# Minibinder variants against a Pseudomonas type III secretion protein

The target is a type III secretion protein from Pseudomonas.

Target sequence: MTHSRSRLNVLIALRTRREERAMAALAAATQRSSEAQEAAANARKQHHAHCVDQRQQEAQLMATLAHGAFGHREVQQVDEALKVLTGRRMDLEDELRRLDEQHAMALLRRSEALQTRNQCWKARQAVSLLLANEHKNVRLAEEMQADIETEDRPQARKTP

Starting binder: MSEEIKAIFKQFLEVSARVPEPDPIGFTWVNAGINGDGNPVAEVINPPKDLTEEEREQQRKNFQRLAELQYRLRELLQ

The two are predicted to dock like this:
Amino acid sequence: MTHSRSRLNVLIALRTRREERAMAALAAATQRSSEAQEAAANARKQHHAHCVDQRQQEAQLMATLAHGAFGHREVQQVDEALKVLTGRRMDLEDELRRLDEQHAMALLRRSEALQTRNQCWKARQAVSLLLANEHKNVRLAEEMQADIETEDRPQARKTP
Amino acid sequence: MSEEIKAIFKQFLEVSARVPEPDPIGFTWVNAGINGDGNPVAEVINPPKDLTEEEREQQRKNFQRLAELQYRLRELLQ
């Protein structure tokens, strides 16, 4: 009876499918991580560019107050412009923080998918070793049976 | 930008909202300058006639405060 080998063949097929799904999940998680990394990098670039621009515009606005007389209207206009620049910077910082969090989560999910893929590979390897050992045991039993049949039978003389 | 400049902006806008703006083609009723101690001062010279004495004193204090804030802001911007 070959029921043990039949069960091992079913098991290795199941574990191979699990490993294939785990590999696909890892590939998907890797892609999402790459996309999240790029989004965060782009947001970081936009934030830096705005910070440079904000410093330049703030200097120009202060220069307008350094010359001549100024009243309520002039101070209000500068104050409003400064608030717009700061509000934009804060919006960009919030977006960068959100995207950094998304990238960190994507990295964690990739790490989990990698661990799962490795576990599936190890599980398939374990069954592969059992199947190899079962094939060895069957060959040994066949060799022993052949030896018994040869010993119990008069040796046939070969005629050229 | 320093916290002192932000505070000056806030105080200036709060006080300046309570004073009339000078008429560009009319006349100014506040005279501002530096006194003998080097401190900024403002003097009300043509107050609106319909103000009570208390209102006039409050406006004099308002313009004095604006002059002080303007002077301090210019010091910080140098």

All structures here are modeled, so every effect on binding is a prediction rather than a measurement.

## The target loop and its flanking helices

Mutating binder phenylalanine 27 to lysine, tryptophan 29 to methionine and valine 41 to asparagine gives a large predicted gain. None of the original residues holds a steady target contact. Met29 now lies against target Ala69 and Phe70, Lys27 meets target Arg73 despite their like charges, and Asn41 stays out of contact. Binder Val30 gains a backbone hydrogen bond with target Phe70, suggesting that the strand settles against the loop, although no single mutation can be credited. This candidate becomes the reference.

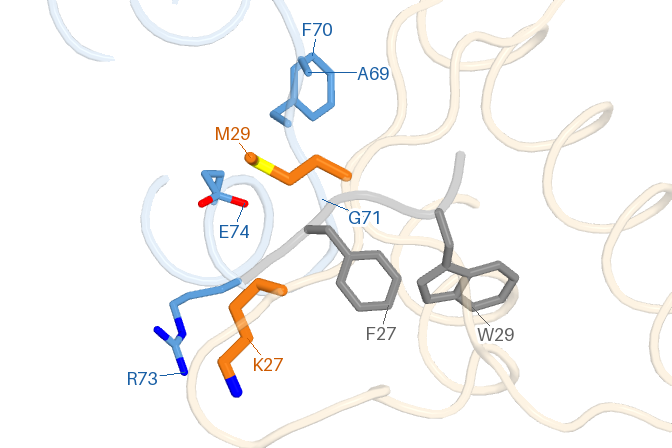
Tryptophan 29 to methionine and phenylalanine 27 to lysine, overlaid on the new pose near target Ala69, Phe70 and Arg73, with old side chains gray, new ones orange and target residues blue. These views use one predicted model apiece and draw its polar contacts as dashes; the text goes by what most predictions agree on, which may be fewer bonds.

Changing isoleucine 5 to tyrosine, phenylalanine 12 to arginine and arginine 74 to phenylalanine is computed to be highly unfavorable. The candidate cannot be placed reliably. In the reference, binder Phe12 covers target Phe70 and Val75, while binder Arg74 donates hydrogen bonds to the target backbone from Leu65 to Gly68, which a phenyl ring cannot do.

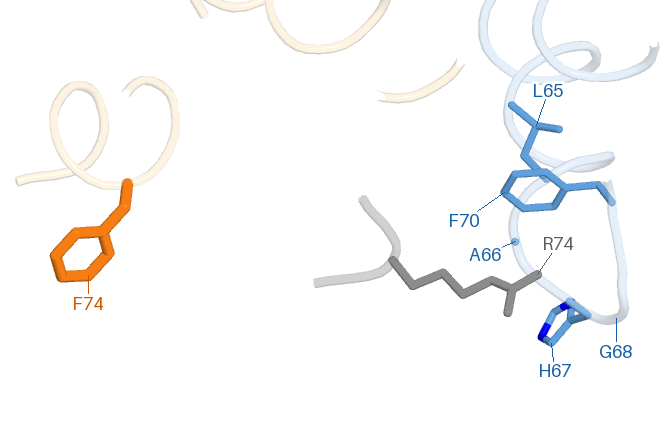
Arginine 74 to phenylalanine, laid onto the reference pose beside target Leu65 to Gly68.

A candidate with phenylalanine 9 to valine, methionine 29 to phenylalanine and arginine 74 to aspartate ranks far lower. Its binding mode is uncertain. Valine may be too small to replace Phe9 across target Met62, Leu65, Val75, Val78 and Leu82, and aspartate is a poor partner for backbone carbonyls.

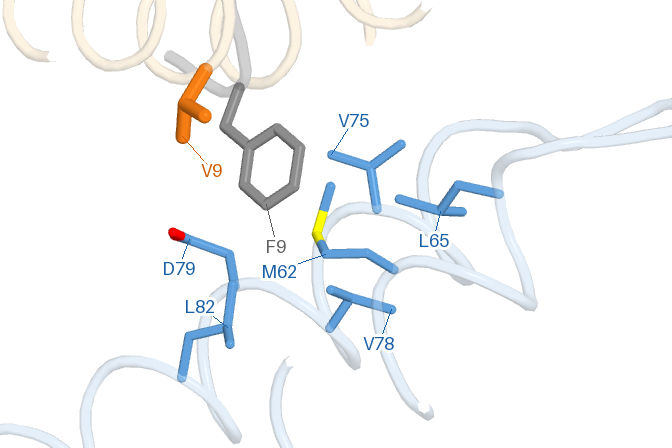
Phenylalanine 9 to valine, laid onto the reference pose near target Met62, Val78 and Leu82.

Mutating serine 16 to arginine, valine 30 to tryptophan and leucine 77 to lysine is expected to reduce affinity sharply. No dependable complex emerges. Possible costs include Ser16's hydrogen bond to target His72 and Leu77's nonpolar contact with target Met62 and Ala66.

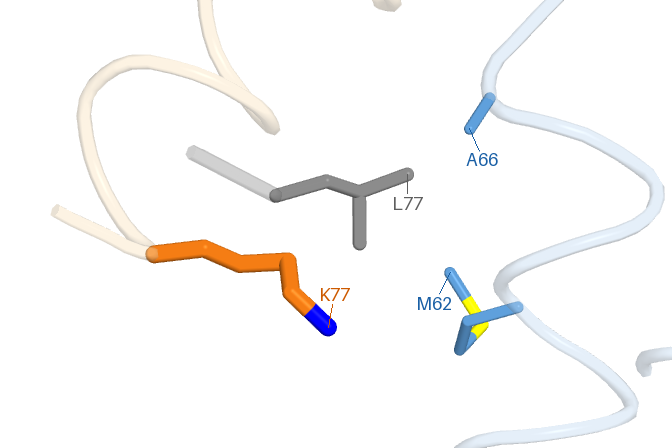
Leucine 77 to lysine, laid onto the reference pose near target Met62 and Ala66.

## The binder's helical face and amino terminus

With valine 30 to phenylalanine, leucine 73 to phenylalanine and leucine 77 to arginine, the binder is predicted to bind worse. Both rings add contacts, while Arg77 trades packing against target Met62 and Ala66 for contact with Ala63 and a hydrogen bond to the Ala59 backbone. Binder Gln70 loses its hydrogen bond to target Phe70, so the added bulk may shift the fit.

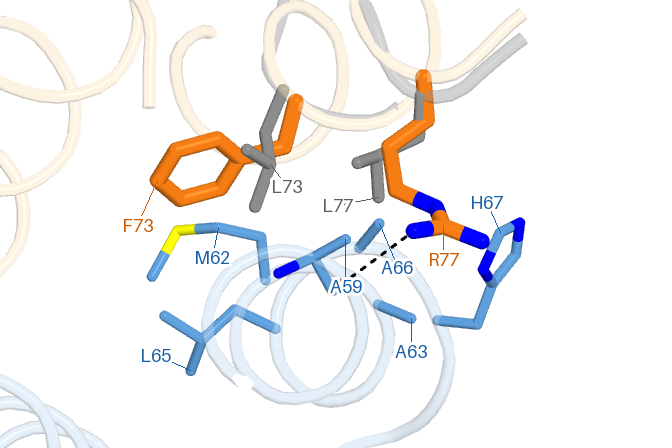
Leucine 77 to arginine and leucine 73 to phenylalanine, overlaid near target Ala59, Met62 and Ala66.

A predicted loss follows from methionine 1 to isoleucine, alanine 17 to valine and valine 30 to threonine. Ile1 reaches more of the target helix, and Val17 still only grazes target His72. However, Thr30 lacks the backbone bond to target Phe70 and binder Met29 leaves the loop, which probably outweighs the added packing.

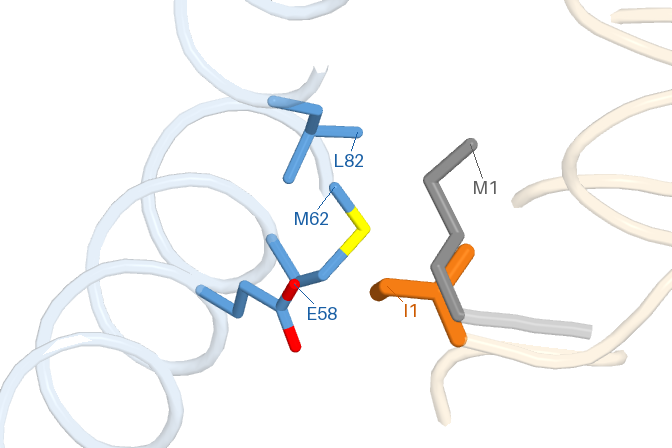
Methionine 1 to isoleucine, with target Glu58, Met62 and Leu82.

Combining phenylalanine 9 to tyrosine, phenylalanine 12 to asparagine and asparagine 31 to threonine ranks lower. Tyr9 hydrogen-bonds to target Asp79 but gives up target Leu65, Val75 and Val78, while Asn12 and Thr31 lose target Gly71 and Gly68, respectively. The polar bond seems a poor exchange for hydrophobic burial.

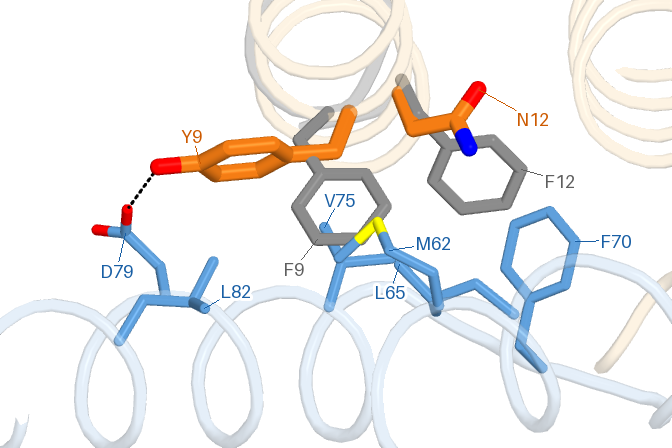
Phenylalanine 9 to tyrosine and phenylalanine 12 to asparagine, overlaid near target Phe70, Val75 and Asp79.

Alanine 17 to glutamate leaves predicted affinity about the same. The longer side chain rests against target His72, which alanine only brushes, but this contact appears to add little and the mutation is not kept.

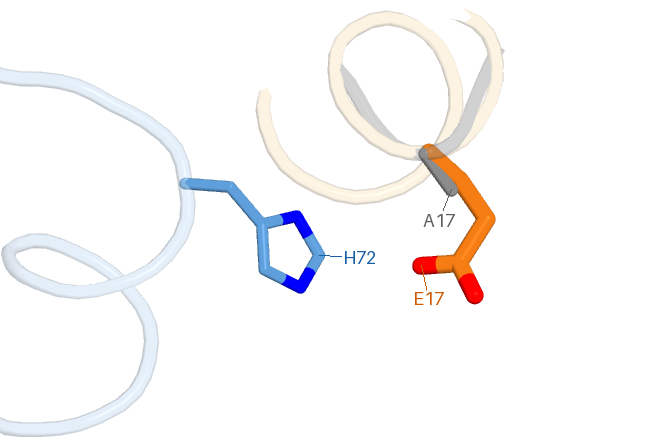
Alanine 17 to glutamate, with target His72.

## Around target Ala66 and Phe70

Arginine 74 to methionine alone produces a large predicted loss. Methionine still touches target Ala66 and Phe70, but the hydrogen bonds to the target backbone disappear, and binder Met29 loses its loop contacts. Arginine's polar tip probably secures the end of the target helix, a role that a nonpolar chain cannot fill.

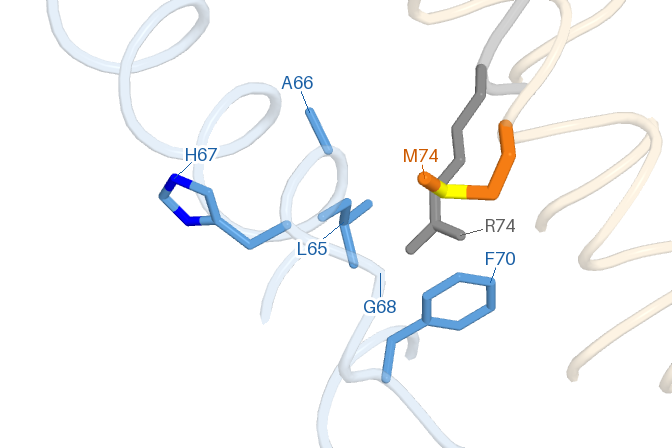
Arginine 74 to methionine, with target Leu65 to Gly68 and Phe70.

Mutating asparagine 31 to glycine, isoleucine 45 to tryptophan and leucine 77 to glutamate is computed to be roughly neutral. Gly31 and Trp45 largely give up target Ala69, while Glu77 exchanges nonpolar packing for a hydrogen bond to target His67. These effects may cancel, and the reference stands.

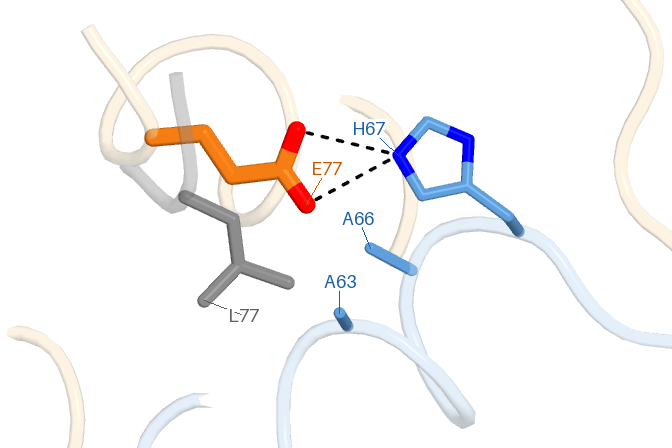
Leucine 77 to glutamate, overlaid near target Ala63, Ala66 and His67.

The candidate carrying phenylalanine 12 to isoleucine, glutamine 70 to leucine and leucine 73 to isoleucine ranks about level and is not adopted. Ile12 retains target Phe70 and Val75, and Ile73 moves from target Leu65 to Met62 and Ala66. Leu70 loses a hydrogen bond but gains contact with target Leu65, plausibly an even trade.

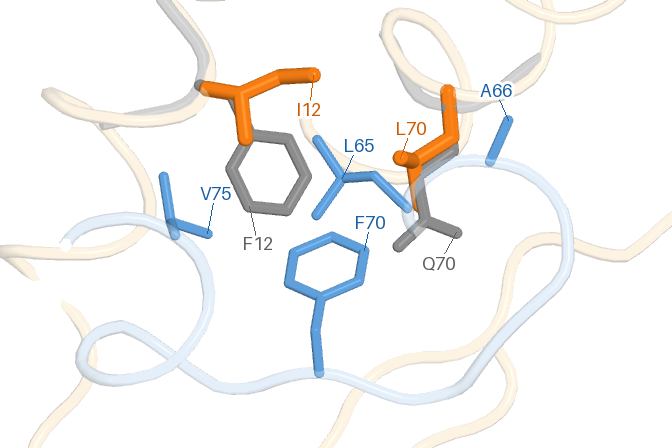
Phenylalanine 12 to isoleucine and glutamine 70 to leucine, overlaid near target Leu65, Phe70 and Val75.

Phenylalanine 12 to methionine is expected to enhance affinity. Met12 keeps target Phe70 but loses Gly71 and Val75, so its own contacts do not explain the gain. Its flexibility may let the binder reseat: binder Ile5 now meets target Met62, and the backbone of binder Ala17 hydrogen-bonds to target His72, although some other contacts lapse. This candidate becomes the reference.

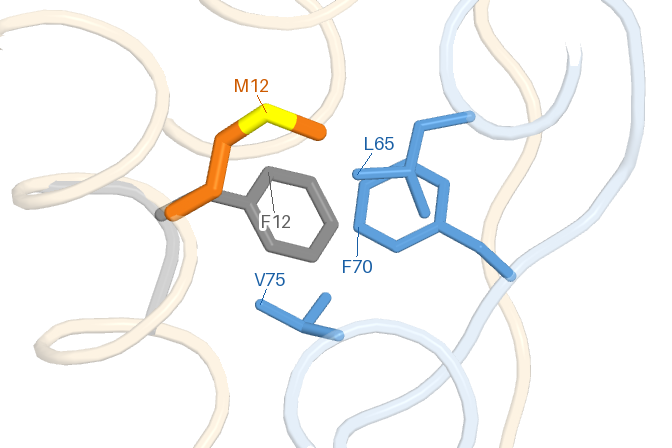
Phenylalanine 12 to methionine, overlaid near target Leu65, Phe70 and Val75.

Glutamine 11 to glutamate makes no appreciable difference to predicted binding. Neither residue engages the target steadily, and the reference keeps glutamine.

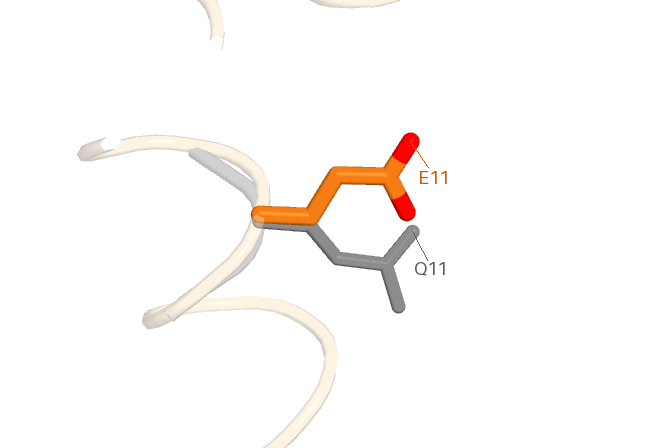
Glutamine 11 to glutamate, with no target residue near enough to draw.

Together, glutamine 70 to leucine, arginine 74 to histidine and leucine 77 to lysine are computed to be strongly unfavorable. In the current reference, binder Gln70 hydrogen-bonds to the backbone of target Leu65, Ala66 and Gly68, and binder Arg74 to that of Ala66. Leu70 offers only packing, His74 loses contact, and Lys77 retains just target Met62. Because Leu70 is tolerated in an earlier combination, losing Arg74 is the likelier cause.

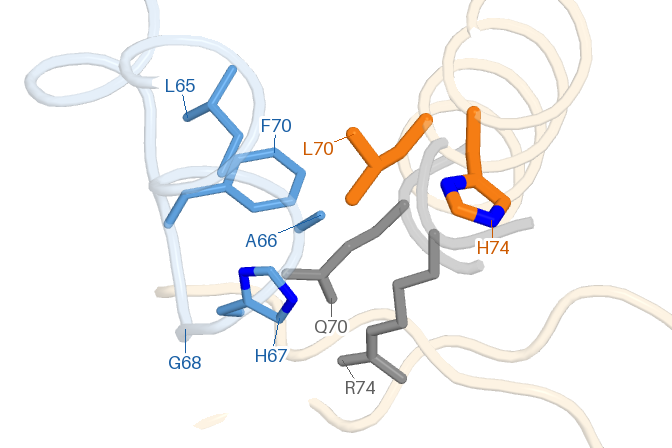
Glutamine 70 to leucine and arginine 74 to histidine, with target Leu65 to Gly68 and Phe70.

## The binder's loops, first strand and second helix

Changing methionine 1 to valine, methionine 29 to valine and leucine 66 to tyrosine is expected to reduce affinity. Tyr66 adds contact with target Val75, but both valines lose the target, perhaps for lack of reach. The backbone bond between binder Val30 and target Phe70 also disappears.

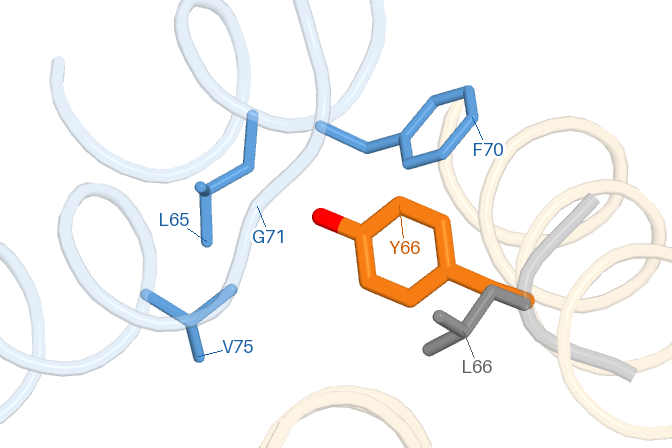
Leucine 66 to tyrosine, with target Phe70 and Val75.

A candidate with glutamate 21 to leucine, leucine 73 to tyrosine and arginine 74 to alanine is predicted to bind far worse. Leu21 loses only glancing contacts, and Tyr73 touches the same target residues as leucine. Ala74 forfeits the hydrogen bond to target Ala66, which again points to the missing arginine.

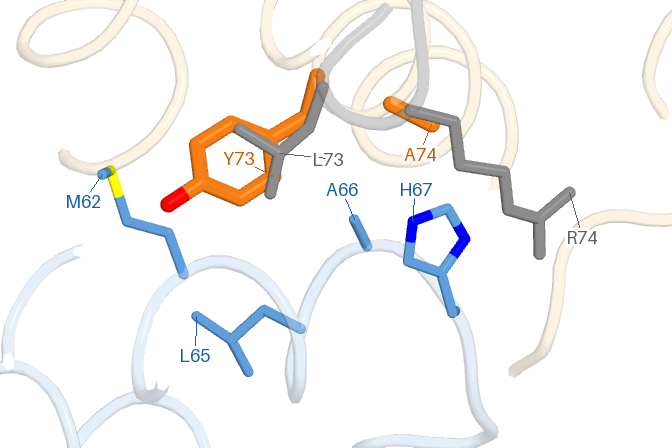
Leucine 73 to tyrosine and arginine 74 to alanine, with target Met62, Ala66 and His67.

Lysine 27 to glutamate is computed to be about neutral and is not kept. Lysine forms a salt bridge with target Glu74 but sits near target Arg73. Glutamate hydrogen-bonds to the backbone of target His72 and Arg73 but sits near Glu74. Either charge apparently balances an attraction against a repulsion.

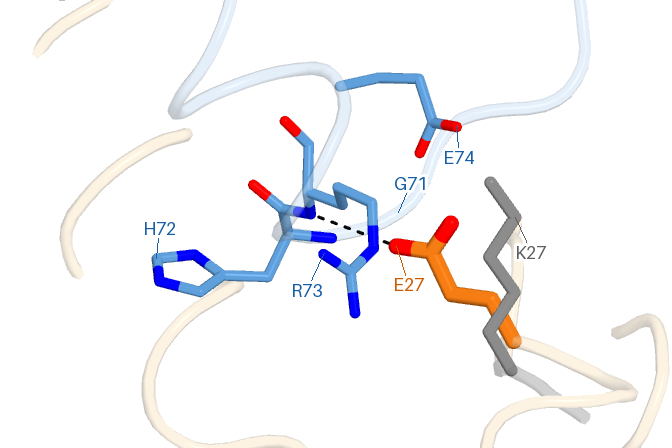
Lysine 27 to glutamate, with target Gly71 to Glu74.

Mutating threonine 28 to leucine, methionine 29 to isoleucine and valine 30 to isoleucine leaves the ranking essentially unchanged. Leu28 remains peripheral, Ile29 keeps only target Ala69, and Ile30 preserves the backbone bond with target Phe70, which may be what matters most here. The reference is retained.

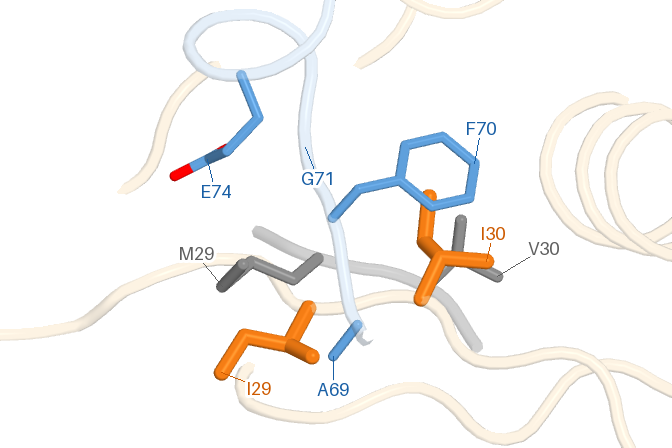
Methionine 29 to isoleucine and valine 30 to isoleucine, with target Ala69, Phe70 and Glu74.

## The whole interface

The best design carries phenylalanine 12 to methionine, phenylalanine 27 to lysine, tryptophan 29 to methionine and valine 41 to asparagine. It ranks far above the start, and its interface is modeled with confidence.

Final binder: MSEEIKAIFKQMLEVSARVPEPDPIGKTMVNAGINGDGNPNAEVINPPKDLTEEEREQQRKNFQRLAELQYRLRELLQ

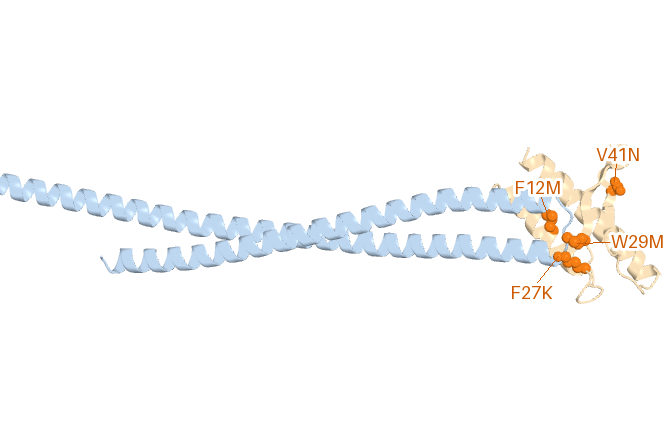
The final complex, with the target pale blue, the binder pale orange and side chains that differ from the start as orange spheres.

The predictions favor a binder that hydrogen-bonds to the target backbone from Leu65 to Phe70 and covers the adjacent nonpolar surface. The clearest preference is arginine at binder position 74, since every candidate replacing it ranks far lower. They also favor a strand whose residue 30 pairs with target Phe70, with valine or isoleucine there and methionine or isoleucine at 29.

On the binder helices, methionine is preferred to phenylalanine at 12. Phe9 spans the target's hydrophobic patch, supported by leucines at 13, 73 and 77, while Ser16 hydrogen-bonds to target His72, although none of these is tested alone. Binder positions 11, 17 and 27 tolerate glutamate. With less certainty, because the mutations come in groups, the predictions disfavor a smaller or more polar residue at 9, polar residues at 12, positive charge at 77, and changes that pull the strand away from the target loop.